Client: The target is a perlucin-like protein from the mussel Mytilus californianus.

Its sequence is: MFSSDALSWYLAESSCRGHGARLAEVTTKAQSDYLISMVKILKNGHEYWLGGRDDIIEGTWQWASSDRVFTYTAWGPSNPSNSGGNEDCLHLHDFGSDGIKWNDILCQRAMKFICEKQLDSDNSEIIG

The starting minibinder, 71 residues long, is: MSEEMRELIARLRARDDLSPETKAILAALEEADDAIEREAAARGPGARPLVPYDGPEELDRLVRERMEREQ

Computed backbone of the complex, before any changes:
């Protein structure tokens, strides 16, 4: 789900949880390509939060819901920048000719976001 | 699910009112969706893909929004 609202990273995570989802965690190139294609179709100039944070040690990125340290990455040029020295959160950014890639930015910034959940949850017996 | 996405993408690519750029992006999306399905199969039976939920409905909505913006 690509959000219509812009929220801080923490509020975006809470919003995804309210739908039984989580901020998107991207662990393979195929998942990255999928999201990038969807963003290109939308072509609205917006940036989107993903579920990654650097909140323990600067330079140590992990997925907030799965608690897994990054292995696959798609950082844009010269990123992560570590420019704030504070909380940094992961988002998709359009680097123009370098394409849509990963960037780090202050978690308080209001931004649209992408939620994900298990697709086979269409086992709809739970609504009776 | 991947079959539903594949069928939707095929219908969208057949439309006369979508730009060649948009159709190229849809082809890339189909390839990515196929790769996600292959990755799930390699992890064994019952493995689930990790993608944004409501994928086909989301794609249909995003295409409509793009077309409205281009008008």
């Amino acid at each position: 789900m690509f959000s219509s609202d812009a929220l801080s990273w923490y509020l975006a995570e809470s919003s995804c949880r309210g739908h039984g989802a989580r901020l998107a965690e991207v662990t393979t190139k195929a998942q990255s390509d999928y999201l990038i294609s969807m963003v290109k179709i939308l072509k609205n100039g917006h940036e989107y939060w993903l579920g990654g944070r650097d909140d323990i040690i600067e330079g140590t990125w992990q997925w907030a819901s799965s608690d897994r340290v990054f292995t696959y990455t798609a950082w844009g040029p010269s990123n992560p920048s570590n420019s704030g020295g504070n909380e940094d959160c992961l988002h998709l950014h359009d680097f123009g000719s370098d394409g849509i890639k990963w960037n780090d930015i202050l978690c308080q910034r209001a931004m649209k976001f992408i939620c994900e959940k298990q697709l086979d949850s269409d086992n709809s017996e739970i609504i009776g | 699910m991947s079959e539903e996405m594949r069928e939707l993408i095929a219908r969208l690519r057949a439309r006369d009112d979508l730009s060649p750029e948009t159709k190229a992006i849809l082809a890339a999306l189909e390839e990515a969706d196929d790769a996600i399905e292959r990755e799930a199969a390699a992890r064994g039976p019952g493995a689930r893909p990790l993608v944004p939920y409501d994928g086909p409905e989301e794609l249909d909505r995003l295409v409509r929004e793009r077309m409205e913006r281009e008008q």

Where does it sit?

Consultant: Along the target helix carrying Y34, M38 and I41, and against nearby loops, including the N-terminus and I114 to D120. Every structure and outcome here is computed, and no binding has been measured. Each trial is compared with the parent, the best design so far.

Client: Is binding lower or higher after V51->L?

Consultant: Higher, by prediction. In the binder's loop, valine rests against target Y34 and L119. Leucine keeps those contacts and adds a backbone hydrogen bond with target K117, so the longer side chain may seat the loop better. The mutation is carried forward.

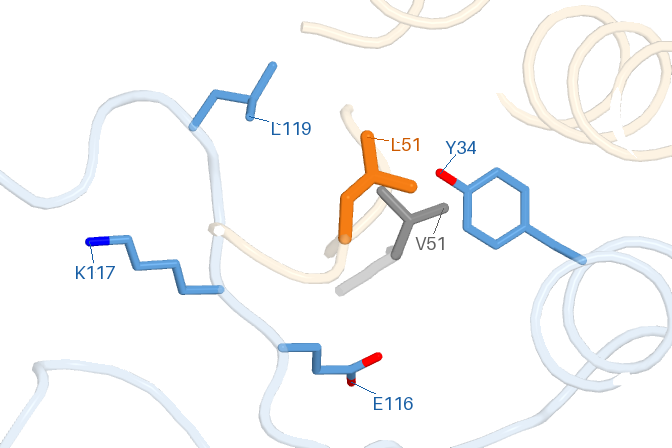
V51->L near target Y34, K117 and L119, with the old side chain gray, the new one orange and target residues blue. Each close-up shows one of several predicted models, with close polar atoms joined by dashes; the text goes by what most predictions agree on, which may be fewer bonds.

Client: Briefly: D33->L and binding?

Consultant: No predicted effect, so the parent stays. Both side chains lie against target Y34 from the binder's second helix, and leucine finds no new partner.

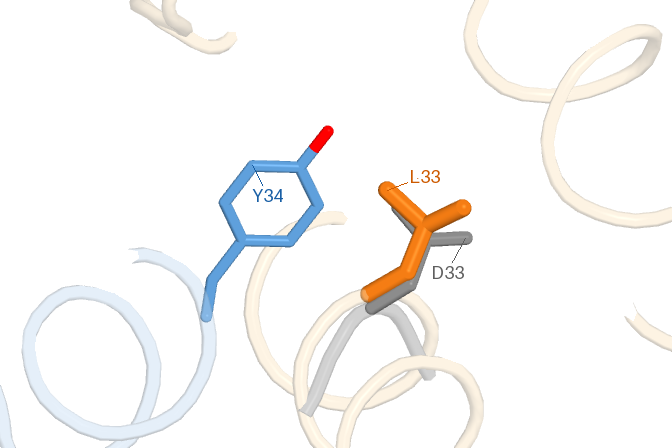
D33->L beside target Y34.

Client: Does binding get worse or better with L26->K/E39->A/V63->I?

Consultant: Far worse, the prediction says. In the parent, binder E39 hydrogen-bonds to target T28, while binder L26 and V63 graze target I41. Alanine cannot make that bond, but the variant has no reliable placement, leaving the cause open.

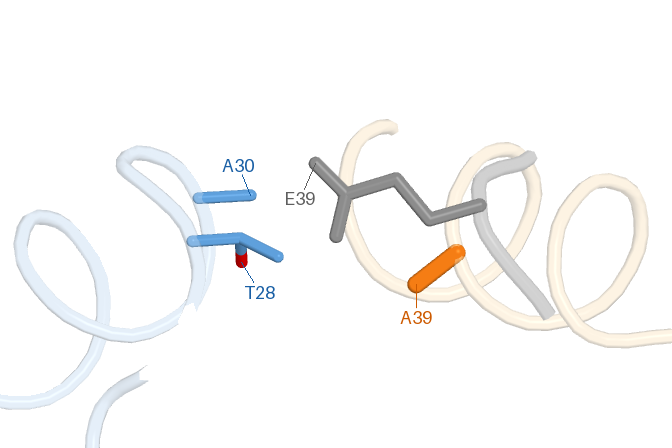
E39->A near target T28 and A30, overlaid on the parent's pose.

Client: Imagine the parent with only L29->F/D54->V/R66->L changed. How does affinity compare?

Consultant: Lower predicted affinity. Binder F29 keeps leucine's contacts along the target helix and adds target I41. However, V54 in the binder's loop loosens contact with target M1, and L66 in its third helix loses arginine's hydrogen bond to the target K40 backbone. Those losses may outweigh the extra packing.

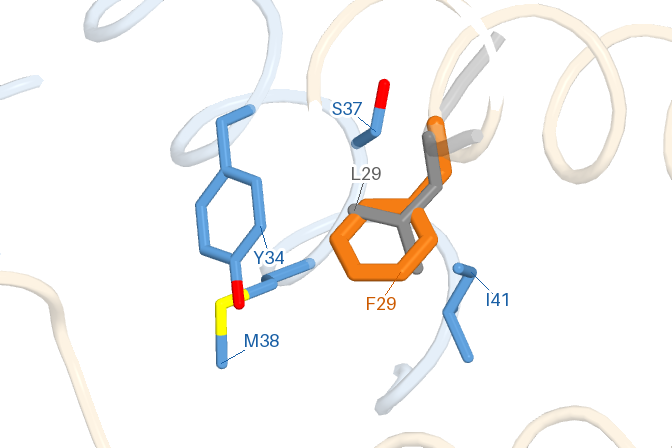
L29->F against target Y34, S37, M38 and I41.

Client: True or false: with D33->L/I36->V/L50->W, the binder no longer binds as well as the parent.

Consultant: False; it is predicted to bind better, and becomes the parent. In the binder's loop, W50 keeps leucine's contacts with target E116, K117 and Q118 and reaches target R22. Binder V36 gives up target Y34, which binder L33 still touches. A broad ring suits the long side chains around W50, but no mutation can be credited alone.

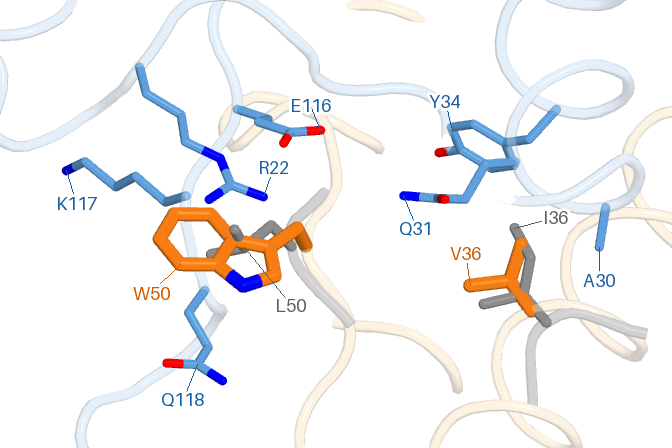
L50->W and I36->V with target R22, A30, Q31, Y34 and E116 to Q118.

Client: What does L33->E/D54->I/E58->V do to affinity?

Consultant: Lowers it sharply, as modelled. In the parent, binder L33 meets target Y34, and binder D54 and E58 lie by the target's N-terminus. No dependable pose emerges for the variant, so its contacts offer no explanation.

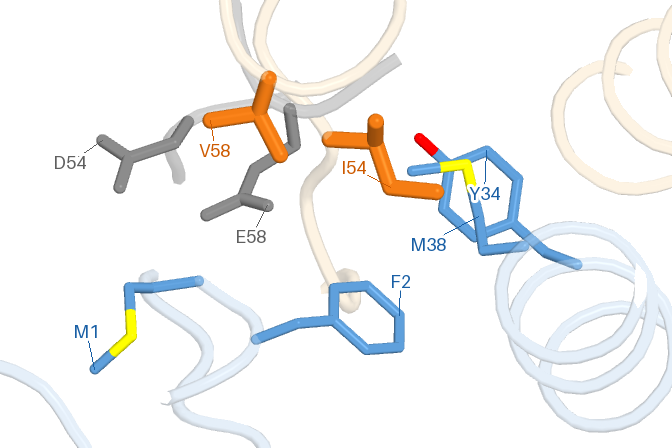
E58->V and D54->I near target M1, F2 and M38, overlaid on the parent's pose.

Client: Is binding lower or higher after D54->P?

Consultant: Neither; predicted binding is essentially the same, and the parent stays. This loop aspartate only brushes target M1, so little seems lost when proline makes no lasting contact.

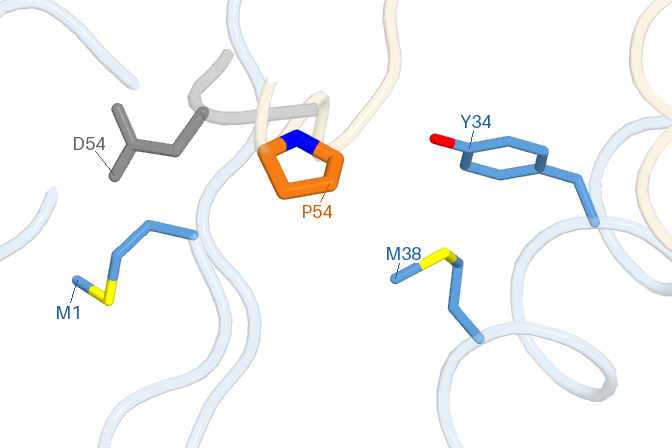
D54->P near target M1, Y34 and M38.

Client: Briefly: R48->F/L51->A/Y53->F and binding?

Consultant: Impairs it, in the prediction. Both new phenylalanines keep and extend the loop's contacts, while binder A51 retains its backbone bond but no longer reaches target Y34. That lost packing is a plausible cause, though not an isolated one.

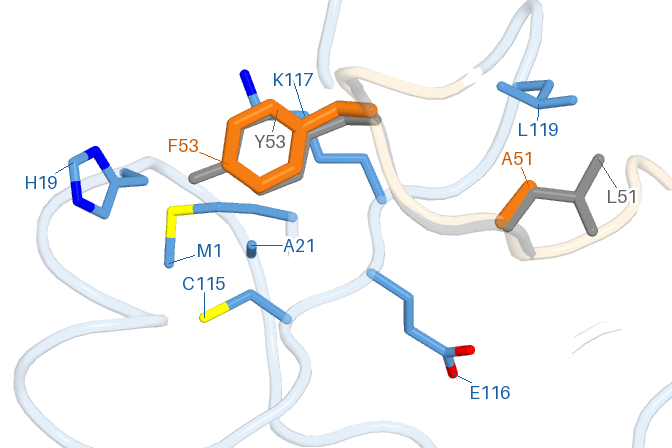
Y53->F and L51->A among target M1, H19, A21, K117 and L119.

Client: Does binding get worse or better with A35->M/L51->D/R69->Y?

Consultant: Worse is the expectation. Binder D51 loses leucine's packing and its backbone bond to target K117, and neighbouring backbone bonds to target Q118 and L119 go too. A carboxylate probably suits this greasy spot poorly. Binder M35, like alanine, hardly meets target A30, and binder Y69 hydrogen-bonds to target N44 instead of L42.

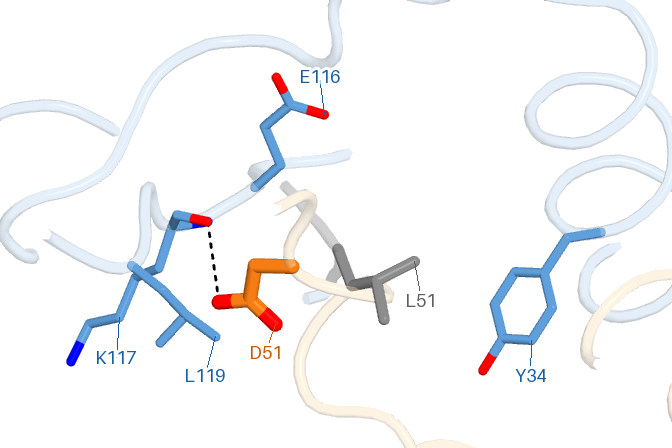
L51->D near target Y34, K117 and L119.

Client: Imagine a version differing only by I25->W/R48->L/R61->F. How does its affinity compare?

Consultant: Much lower computed affinity, with no trustworthy pose. In the parent, binder I25 fits against target S37, K40 and I41, binder R48 meets target Q118 and D120, and binder R61 skims target F2. Tryptophan might crowd the target helix, but that is conjecture.

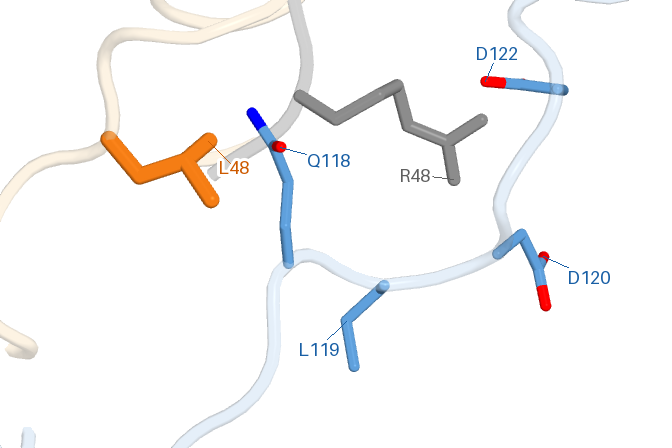
R48->L near target Q118, L119 and D120, overlaid on the parent's pose.

Client: True or false: with A28->E, the binder binds less well than the parent.

Consultant: False; it is predicted to bind just as well, and the parent stays. On the second helix, alanine scarcely reaches target S37, whereas glutamate forms a salt bridge with target K40. Competition from water may leave that pair worth little.

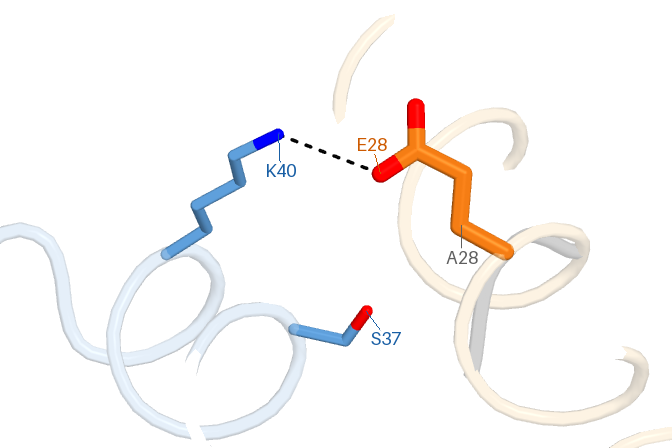
A28->E beside target S37 and K40.

Client: What does I25->W/P52->E/E58->F do to affinity?

Consultant: Lowers predicted affinity greatly. In the parent, binder P52 nestles against target F2, Y34 and L35, with binder I25 on the target helix and binder E58 at the target's N-terminus. Charge in the proline's hydrophobic niche could be costly, but the variant's placement is too uncertain to tell.

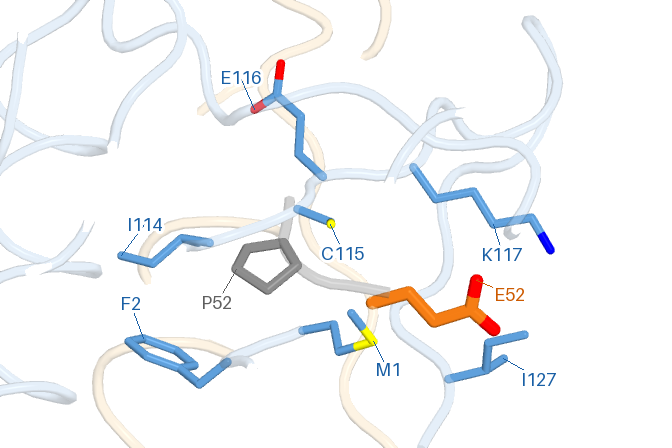
P52->E with target M1, F2 and I114 to K117.

Client: Is binding lower or higher after L26->K alone?

Consultant: Far lower, as computed. Either side chain only grazes target I41, yet binder Y53 loses contact with target M1, A21 and C115. Perhaps this second-helix leucine supports the binder's own fold, which lysine disturbs. That could also explain the earlier trial containing it.

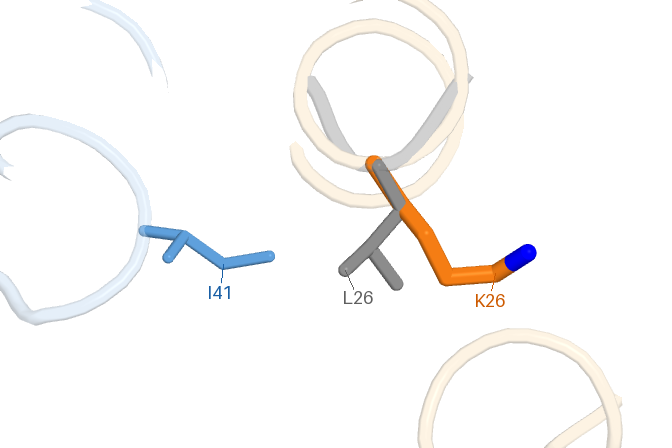
L26->K near target I41.

Client: Briefly: E58->F and binding?

Consultant: Improves it, by prediction, and it is carried forward. From the third helix, glutamate touches target M1 and F2 and hydrogen-bonds to the latter's backbone. Phenylalanine lies against target F2 and M38, a hydrophobic patch that probably prefers a ring, while binder D54 now hydrogen-bonds to the backbone of target M1 and F2. This points to I25->W or P52->E as the trouble in the earlier combination.

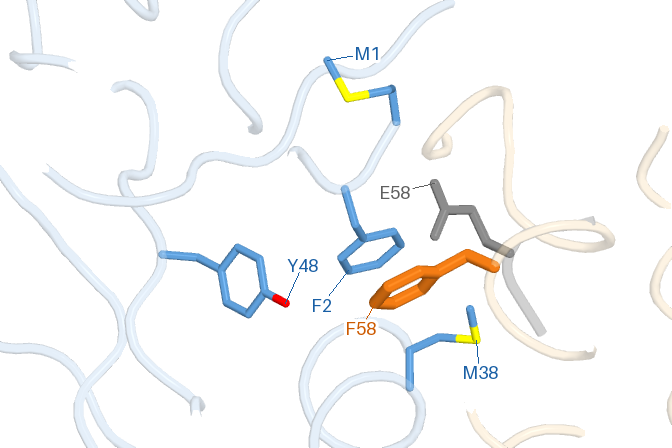
E58->F among target M1, F2, M38 and Y48.

Client: Does binding get worse or better with I25->Q/R48->F/E70->Q?

Consultant: Much worse, as modelled. Binder Q25 gains a hydrogen bond to the target K40 backbone but keeps only target I41 from isoleucine's packing, possibly a poor trade. Binder F48 exchanges packing on target L119 for a backbone bond to target Q118, and binder Q70 loses a faint contact with target K43.

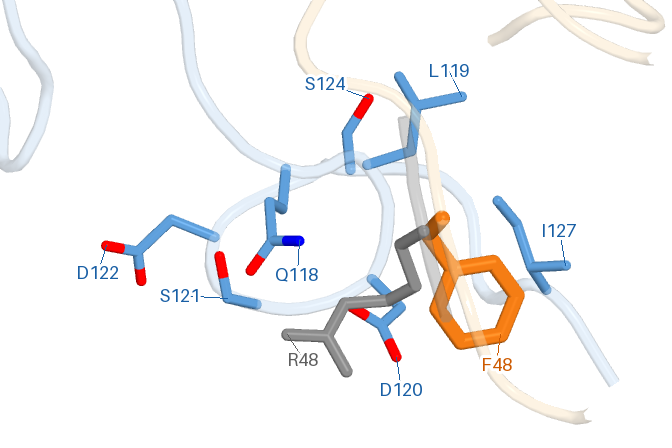
R48->F near target Q118, L119 and D120.

Client: Imagine the parent with just A28->E/D54->P/E65->M. How does affinity compare?

Consultant: Far lower predicted affinity, and the binder shifts on the target. Binder E28 again pairs with target K40, but binder P54 loses aspartate's bonds to the target's N-terminus, and binder M65 leaves target L42. Either loss might contribute.

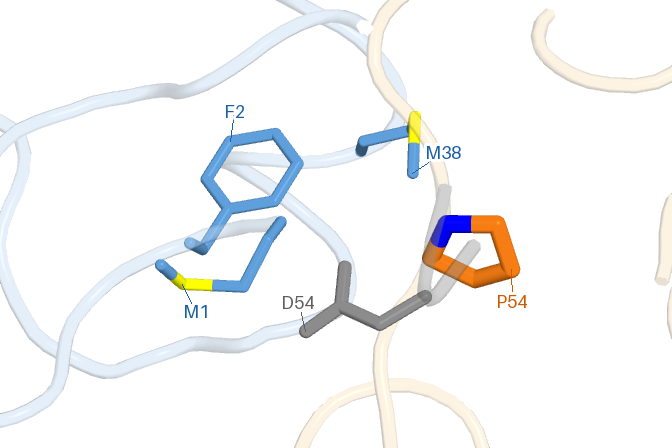
D54->P near target M1, F2 and M38.

Client: True or false: with D54->P alone, the binder no longer binds as well as this parent.

Consultant: True; it is predicted to bind far less well. Proline loses the hydrogen bonds to the backbone of target M1 and F2. The same mutation is neutral in the parent carrying E58, which suggests that D54 becomes important once it takes over that bonding.

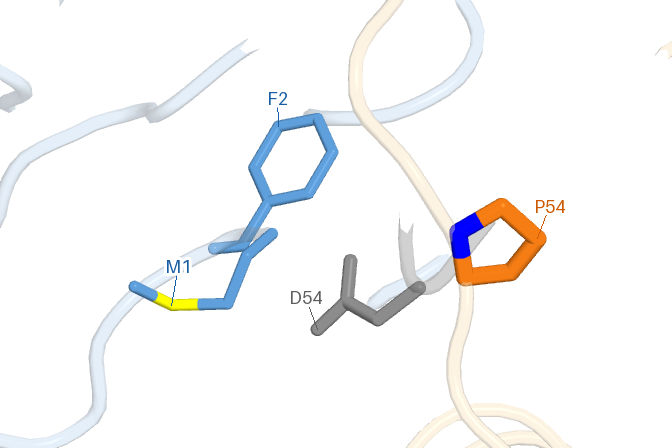
D54->P beside target M1 and F2.

Client: Which design is best overall?

Consultant: The one carrying D33->L/I36->V/L50->W/L51/F58, where the last two come from V51->L and E58->F. It is predicted to bind far better than the start, with a confidently modelled interface.

Its sequence is: MSEEMRELIARLRARDDLSPETKAILAALEEALDAVEREAAARGPGARPWLPYDGPEFLDRLVRERMEREQ

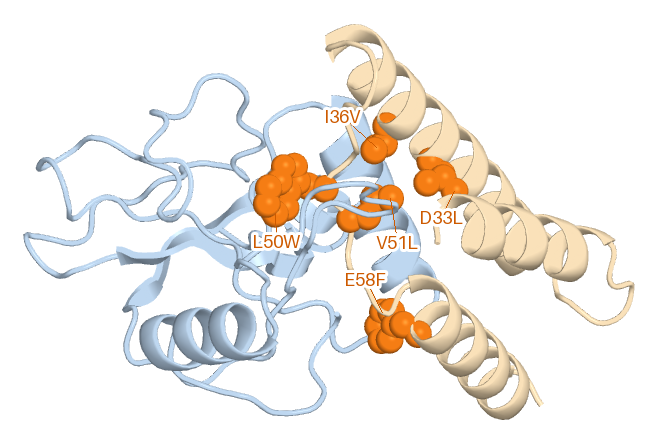
The final complex, with the target pale blue, the binder pale orange and side chains that differ from the start as orange spheres.

Client: What does this target want from a binder?

Consultant: The predictions favor hydrophobic cover for the target helix around Y34, M38 and I41, supplied by binder I25, L29, L59 and L62. In the binder's loop, they favor leucine at 51, reaching target Y34 while its backbone pairs with target K117. Binder W50, P52 and Y53 pack on either side, though their separate contributions are untested. At the target's N-terminus, they favor a pair: an aromatic ring at binder 58 against target F2 and M38, and aspartate at binder 54 to hydrogen-bond the backbone.

They disfavor lysine at binder 26, and proline at 54 once F58 is present. Less certainly, since the mutations come in groups, they disfavor a small or charged residue at 51, charge at 52, and a bulky or polar residue at 25. An added salt bridge to target K40 brings no predicted gain.